Interviewer: A looped-out arginine marks the site on our target, a DUF309 domain-containing protein from Bacillaceae.

The target reads: MDFPLSYIKYLYHFHVDRDYFECHEVLEEYWKDHGMERNSIWVGLIQLAVSYYHYRNNNRKGAIKLMNRVLLLLQNSYLEMDRLGIHYPELIKILKDSHQKMRKNQPYKAINFPIKDKKLYILCQSYCNEKSINWGNPDTNTPVQILFKHKWRRTPNSKKHENKTSV

The starting 64-residue minibinder reads: MSASLFLHDPDAVERIAKRVRRRLRREGNVDREALIEAFAREYGIDDPADQRAFVITVLDELDA

Predicted structure:
Amino acid sequence: MDFPLSYIKYLYHFHVDRDYFECHEVLEEYWKDHGMERNSIWVGLIQLAVSYYHYRNNNRKGAIKLMNRVLLLLQNSYLEMDRLGIHYPELIKILKDSHQKMRKNQPYKAINFPIKDKKLYILCQSYCNEKSINWGNPDTNTPVQILFKHKWRRTPNSKKHENKTSV
Amino acid sequence: MSASLFLHDPDAVERIAKRVRRRLRREGNVDREALIEAFAREYGIDDPADQRAFVITVLDELDA
């Protein structure tokens, strides 16, 4: 069973460094290259990461809005999630619980995908390499550069207009 | 502007959707997707894949 490299990278960033911005970047690039279907499970996974980005950054309303969309996009995705090595009923339970916690204004806490495919788990561990990285990082001390990554490392597409003049 | 950056900001999506709704009401029976594409260009989004991601994101907001 083959998993897209972008999906493996998404799972790594989601579970290891909790870099939700990068989760969204790698999988959005894949989605753009593979049909850009509006109701794709890739959009659901992208918005899940963005929901958690906002939850951690104290934008509760944004997190809730995106989680509502995630639940709608994934509501009939059993076969697709099964092909992606995910235990679908457990995932939906986790996401519904997360949604309720967001609505109750409970503090951010990291979640983990319920991976059921053994080969997928091994591939994710291999991508983490031999640096003794812990899968399922509780994310109690997110580095500032990850927390505000959209702010510090990426400027909007101004470079496309200005980089052409080498003065 | 990258569509990736836009997907990070649901408040910006909401503001843009309000502007689109206002324009739709003013102009009557226009093609929603074409109008949103024009907004993408106004925001400096020139890449076709980024424009489509922008259109999908704004449509989802309008339909929510």

Designer: Every structure and binding effect here is computed, not measured. Mutations are in the binder, and the residues they touch are the target's. Each mutant is built on the reference, the best design so far, and replaces it only by outperforming it.

Interviewer: In L7F/D60S, the original Leu7 grazes Glu28 and Asp60 forms a salt bridge with Arg38. Is the mutant predicted to bind worse than the start?

Designer: Yes, far worse. No reliable pose emerges, so blaming the lost charge pair is only a guess.

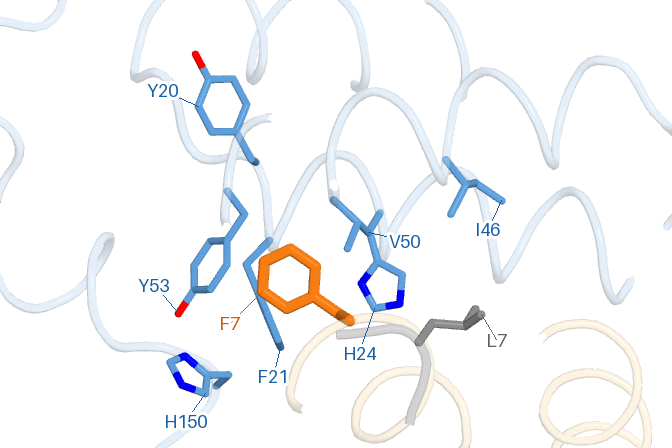
L7F near target Phe21, His24 and Val50, with the old side chain gray, the new orange and target residues blue. The close-ups each come from a single predicted structure, whose polar contacts are dashed; the text counts only contacts that most of the models share.

Interviewer: A3L/R52Y/L59F changes Ala3, which has no lasting partner, Arg52 against Met36, and Leu59 against Arg38. True or false: predicted binding suffers.

Designer: True, severely. The binder cannot be placed with confidence, leaving no contacts to explain why.

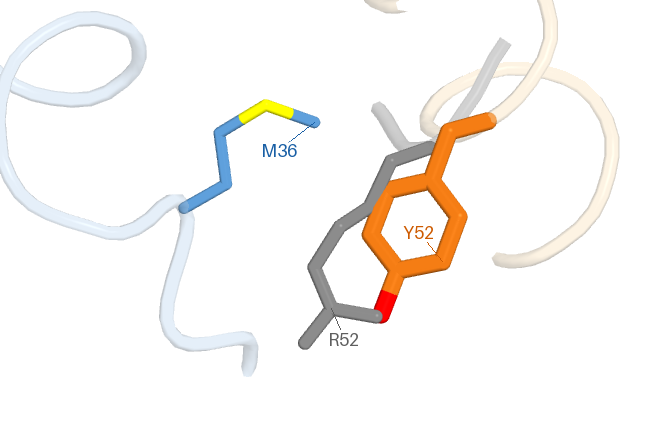
R52Y beside target Met36.

Interviewer: A49P/I56E replaces Ala49, resting on Lys32, and Ile56, on Trp31 and Arg38. Is predicted affinity enhanced?

Designer: No, greatly diminished, with no dependable pose. Proline may disturb the binder's third helix, and glutamate probably suits the tryptophan's surface poorly.

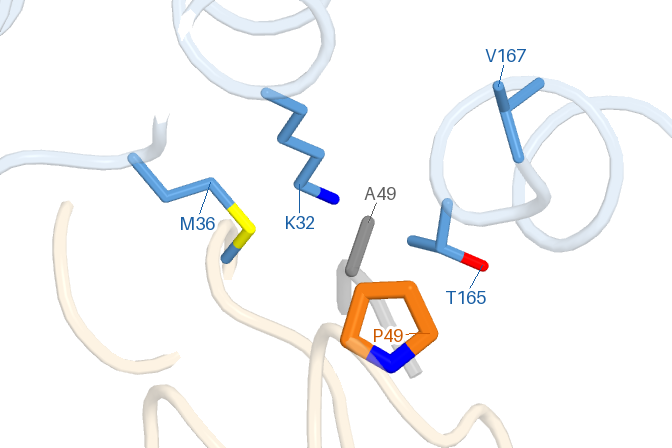
A49P near target Lys32 and Met36.

Interviewer: H8M/A49R changes that alanine and loop residue His8, which touches Phe21 and hydrogen-bonds to His24 and, by a backbone bond, His54. Is modelled binding worse?

Designer: No, far better, making this the reference. Met8 keeps the backbone bond and lies against Phe21, His24, Val50 and Tyr53. Arg49 forms salt bridges with Glu29 and Asp33 while touching Lys32 and Met36. Fuller hydrophobic packing and complementary charge could both contribute.

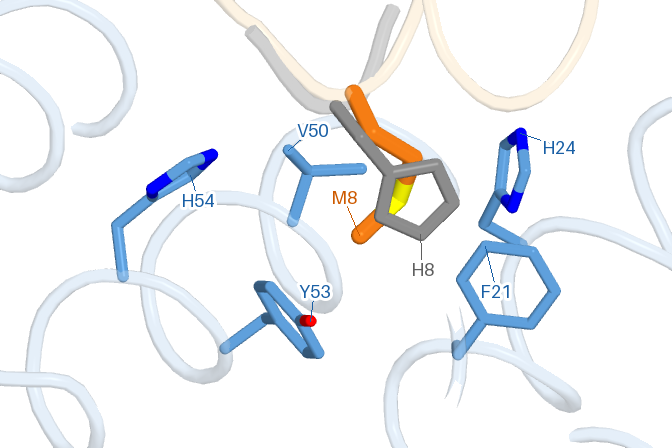
H8M among target Phe21, His24, Val50, Tyr53 and His54.

Interviewer: D60E/E61D alters the third helix, where Asp60 pairs with Arg38, and Glu61 with Lys65 and Arg69. True or false: predicted binding falls below the reference.

Designer: True, far below. The binder shifts; Asp61 keeps both bridges, but Glu60 only brushes Arg38, Val43 and Gln47. Length, as well as charge, seems important at binder position 60.

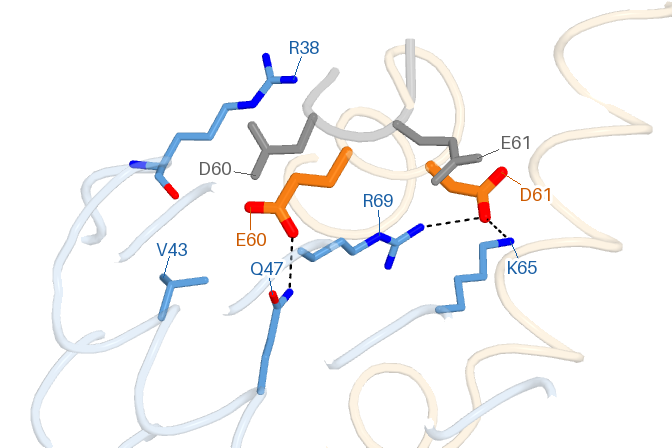
D60E/E61D near target Arg38, Lys65 and Arg69.

Interviewer: R49S/R52Y replaces Arg49, paired with Glu29 and Asp33, and Arg52, against Met36. Is computed affinity enhanced?

Designer: No, diminished. In a shifted pose, both new residues touch Met36 and Ser49 touches Lys32, but the salt bridges vanish, which is the likely cost.

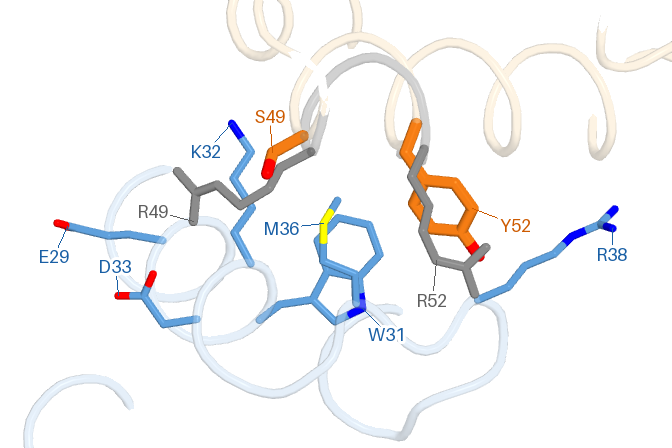
R49S/R52Y near target Glu29, Asp33 and Met36.

Interviewer: R49M/L59V changes that bridging arginine and Leu59, which has a backbone hydrogen bond to Arg38. Is predicted binding worse?

Designer: Yes. The binder moves and its Leu5 meets Arg154, while Val59 scarcely reaches Arg38. Met49 still covers Lys32 and Met36, suggesting that packing cannot replace charge.

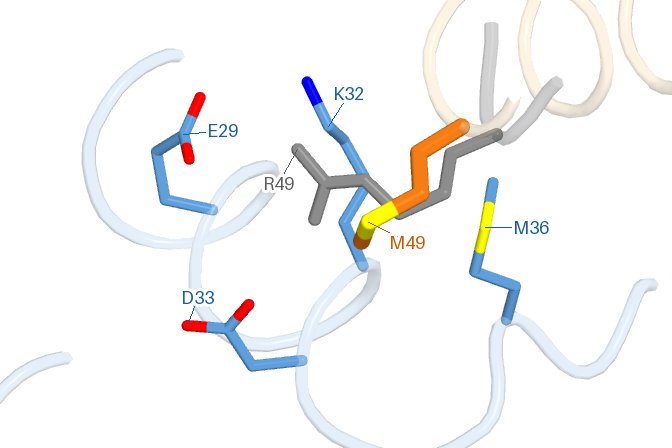
R49M near target Glu29, Lys32, Asp33 and Met36.

Interviewer: P10F/D63F replaces first-helix Pro10, nestled against His54, Gly62 and Leu66, and Asp63, paired with Arg38. True or false: modelled binding weakens.

Designer: True, greatly. Phe10 meets Gly62 and Lys65, and Phe63 forfeits the bridge. As the pose shifts, the backbone bond to target His54 passes from binder Met8 to Leu7. Phenylalanine may be too bulky for proline's place.

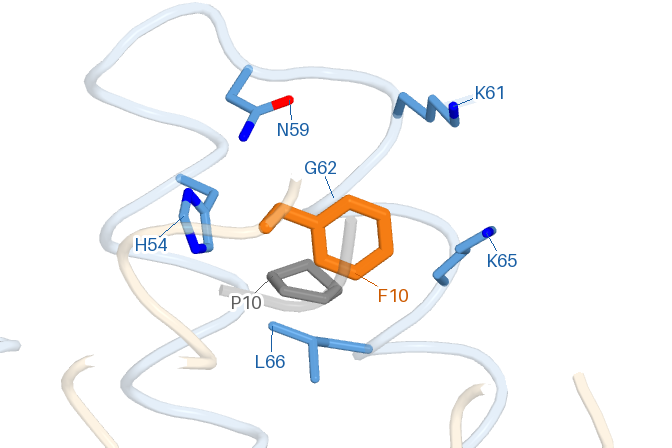
P10F near target His54, Gly62, Lys65 and Leu66.

Interviewer: S4T/D60E changes loop residue Ser4, hydrogen-bonded to Glu25, and Asp60, paired with Arg38. Is expected affinity enhanced?

Designer: No, diminished. Thr4 leans on His24 and Glu25 without that bond, and Glu60 trades its bridge for a hydrogen bond to Gln47. Either loss could matter.

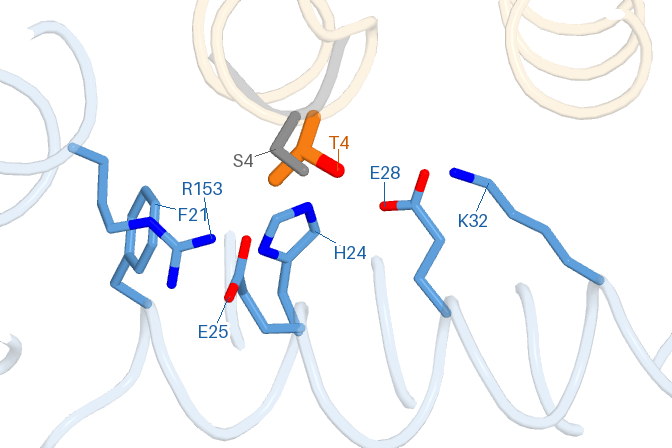
S4T near target His24 and Glu25.

Interviewer: L7M/P10H/A64I replaces Leu7 against Glu28, Pro10 against His54, Gly62 and Leu66, and terminal Ala64, grazing Arg69. Is predicted binding worse?

Designer: Yes. Met7 reaches His24 and Val50, and Ile64 makes a backbone bond to Arg38, but His10 retains only Gly62. The shifted binder loses Met8's bond to His54 and Asp63's bridge to Arg38, perhaps outweighing those gains.

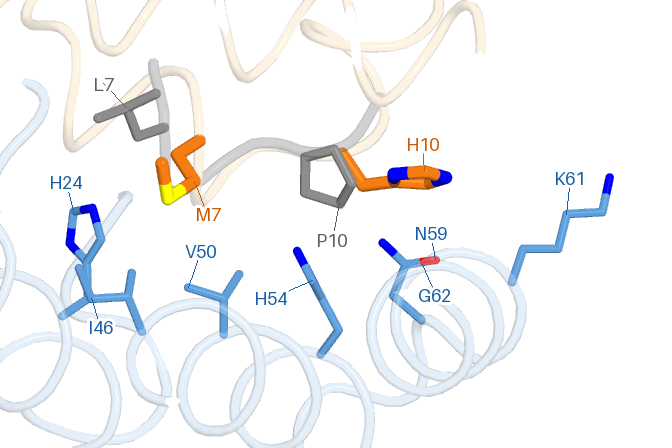
L7M/P10H near target His24, Val50 and Gly62, with the old binder overlaid on the new pose.

Interviewer: D11R/E61L changes first-helix Asp11, brushing Asn59, and Glu61, paired with Lys65 and Arg69. True or false: computed binding declines.

Designer: True, steeply. Arg11 still only brushes Asn59, and Leu61 hardly meets Arg69. Removing an acid from beside this basic patch is the likelier cause.

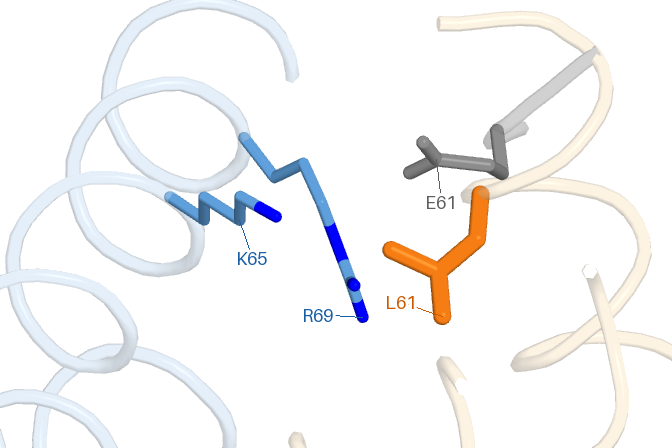
E61L near target Lys65 and Arg69.

Interviewer: S4D/D60S replaces Ser4, bonded to Glu25, and Asp60, paired with Arg38. Is predicted affinity enhanced?

Designer: No, diminished. The pose changes, with Asp4 against His24 near the similarly charged Glu25 and Glu28, and Ser60 just grazing Arg38. The missing bridge is a plausible cause, though the mutations aren't separated.

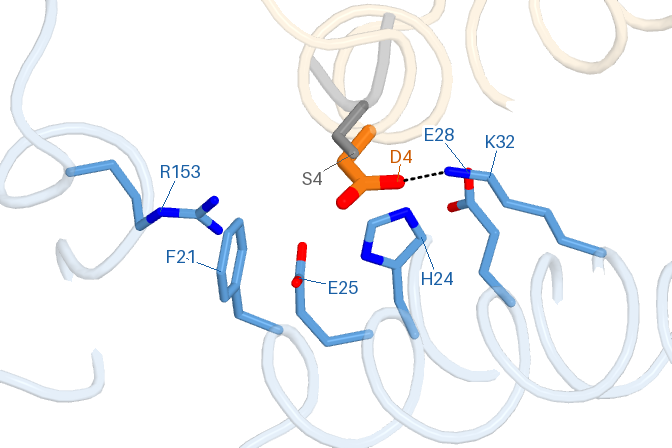
S4D near target His24, Glu25 and Glu28.

Interviewer: D9S/R49L changes loop residue Asp9, skimming His54, and Arg49, paired with Glu29 and Asp33. Is modelled binding worse?

Designer: Yes, although binder Ser4 gains a hydrogen bond to Glu28. Ser9 still skims His54, and Leu49 keeps only Lys32 and Met36, again implicating the lost charge.

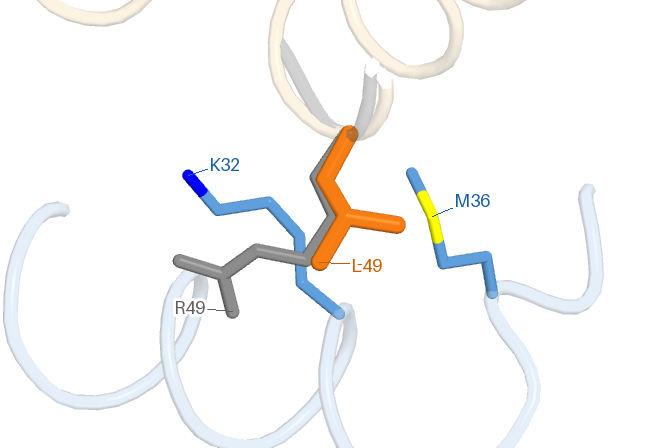
R49L near target Lys32 and Met36, with the old binder overlaid on the new pose.

Interviewer: R49Y/E61Y replaces that same arginine and Glu61, partner of Lys65 and Arg69. True or false: predicted binding drops.

Designer: True. Tyr49 rests on Lys32 and Met36, and Tyr61 on Arg69. The repositioned binder pairs its Asp11 with Lys65, but that and the aromatic packing apparently cannot repay the original bridges.

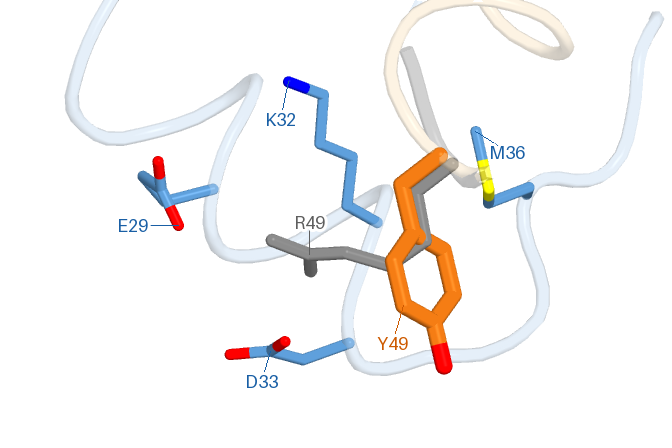
R49Y near target Glu29, Lys32, Asp33 and Met36.

Interviewer: D9R/R52Q/D63S changes Asp9, skimming His54, Arg52 against Met36, and Asp63, paired with Arg38. Is computed affinity enhanced?

Designer: No, sharply diminished. Gln52 keeps Met36, but Arg9 approaches the positive Arg154. Ser63 hydrogen-bonds to Arg38, which loses its bridges to both binder Asp63 and Asp60. Repulsion and lost pairing probably combine.

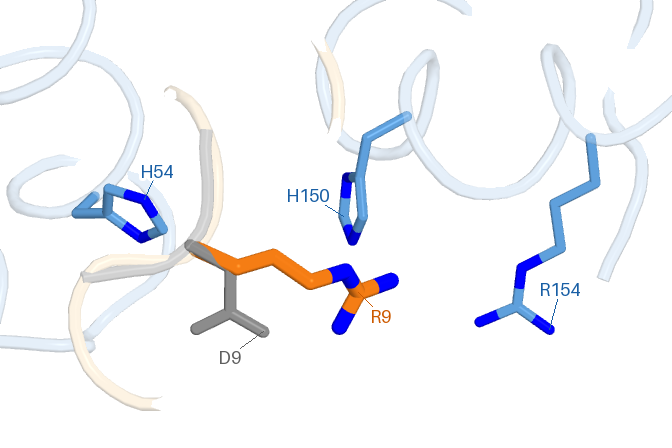
D9R near target His54, His150 and Arg154.

Interviewer: L5V/L7M/R52K replaces Leu5, brushing His150, Leu7 against Glu28, and Arg52 against Met36. Is predicted binding worse?

Designer: No, better, so this becomes the reference. Val5 grazes Trp152 and Lys52 keeps Met36. The pose shifts: Met7 settles against Phe21, His24, Val50 and Tyr53, largely displacing binder Met8, while binder Phe6 gains Glu28, Trp31 and Val43. This broader loop packing may explain the gain.

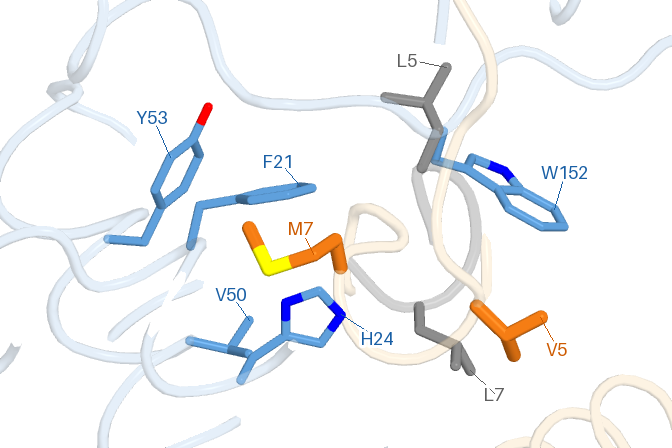
L5V/L7M near target Phe21, Val50, Tyr53 and Trp152, with the old binder overlaid on the new pose.

Interviewer: V5F/D9S/A53L changes Val5, grazing Trp152, Asp9, now hydrogen-bonded to Asn59, and third-helix Ala53 against Trp31. True or false: expected binding weakens.

Designer: True. Phe5 and Ser9 merely brush Arg154 and His54, respectively. Leu53 covers Glu28 and Trp31, possibly crowding out binder Phe6, which loses both, and Val43, as the pose moves.

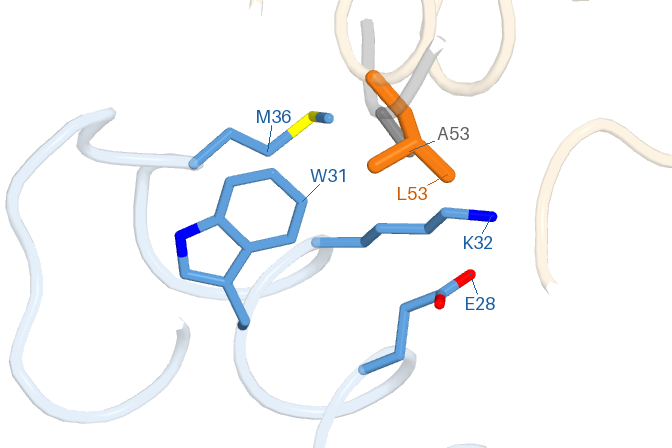
A53L near target Glu28 and Trp31.

Interviewer: M7A/Y43I replaces Met7, in the pocket around Val50, and second-helix Tyr43, skimming Thr155 and Asn157. Is predicted affinity enhanced?

Designer: No, diminished. Ala7 scarcely reaches His24 and Val50, and Ile43 has no stable partner. The binder shifts, its Met8 returns to Phe21 and His24, and its Phe6 loses its packing. Alanine seems too small to hold the loop's arrangement.

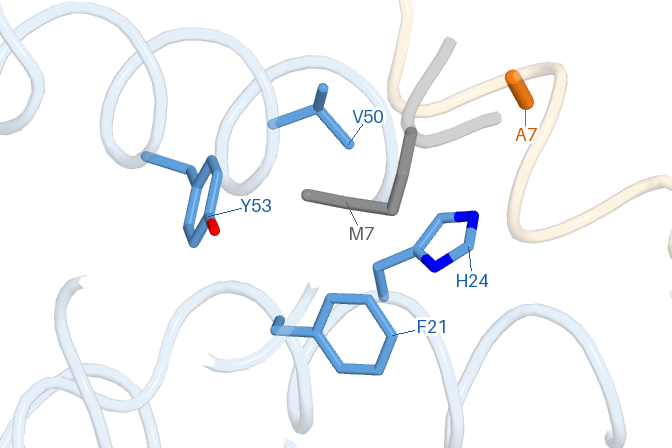
M7A among target Phe21, His24, Val50 and Tyr53.

Interviewer: S4D/E61D changes Ser4, now just brushing His24 and Trp152, and Glu61, paired with Lys65 and Arg69. Is modelled binding worse?

Designer: No, better, and both mutations stay. Asp4 lies against Phe21 and His24 despite nearby Glu25 and Glu28, Asp61 bridges only Arg69, and binder Ser2 gains a hydrogen bond to Glu28. The new loop contacts may help. Both mutations appear earlier in losing mutants, but on another reference and with binder Asp60 also replaced.

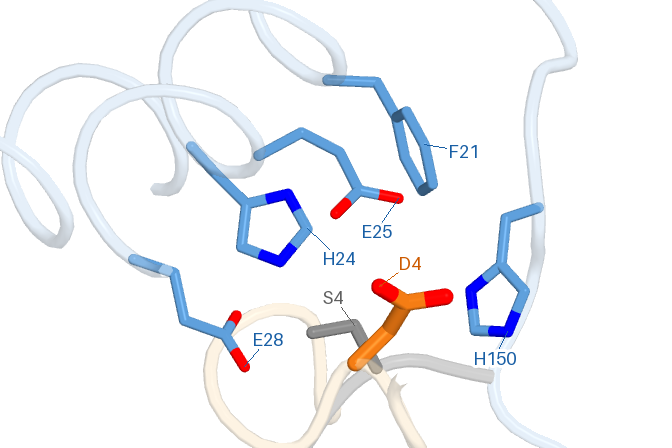
S4D near target Phe21, His24, Glu25 and Glu28.

Interviewer: Which design is best overall?

Designer: That last one, S4D/L5V/L7M/H8M/A49R/R52K/E61D, predicted to bind far better than the start, with a confidently modelled interface.

Its sequence is: MSADVFMMDPDAVERIAKRVRRRLRREGNVDREALIEAFAREYGIDDPRDQKAFVITVLDDLDA

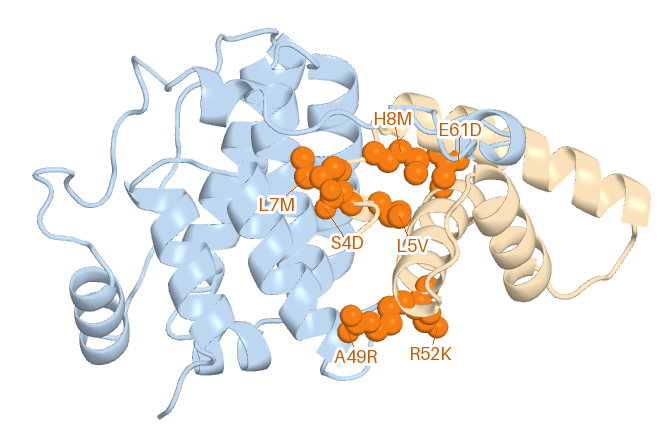
The final complex, with the target pale blue, the binder pale orange and side chains differing from the start as orange spheres.

Interviewer: So what does this target want from a binder?

Designer: The predictions favor a hydrophobic binder loop, with Met7 filling the target's Phe21, His24, Val50 and Tyr53 pocket and Phe6 against target Trp31. They also favor compact residues at binder positions 10 and 53.

Along the binder's third helix, they favor complementary charge: Arg49 facing target Asp33, aspartates at 60 and 63 for target Arg38, and either acid at 61 for target Arg69. Since the mutations come in groups, these preferences are inferences. They argue against neutralizing those charges, lengthening binder Asp60, shrinking Met7, or adding bulk at Pro10 and Ala53.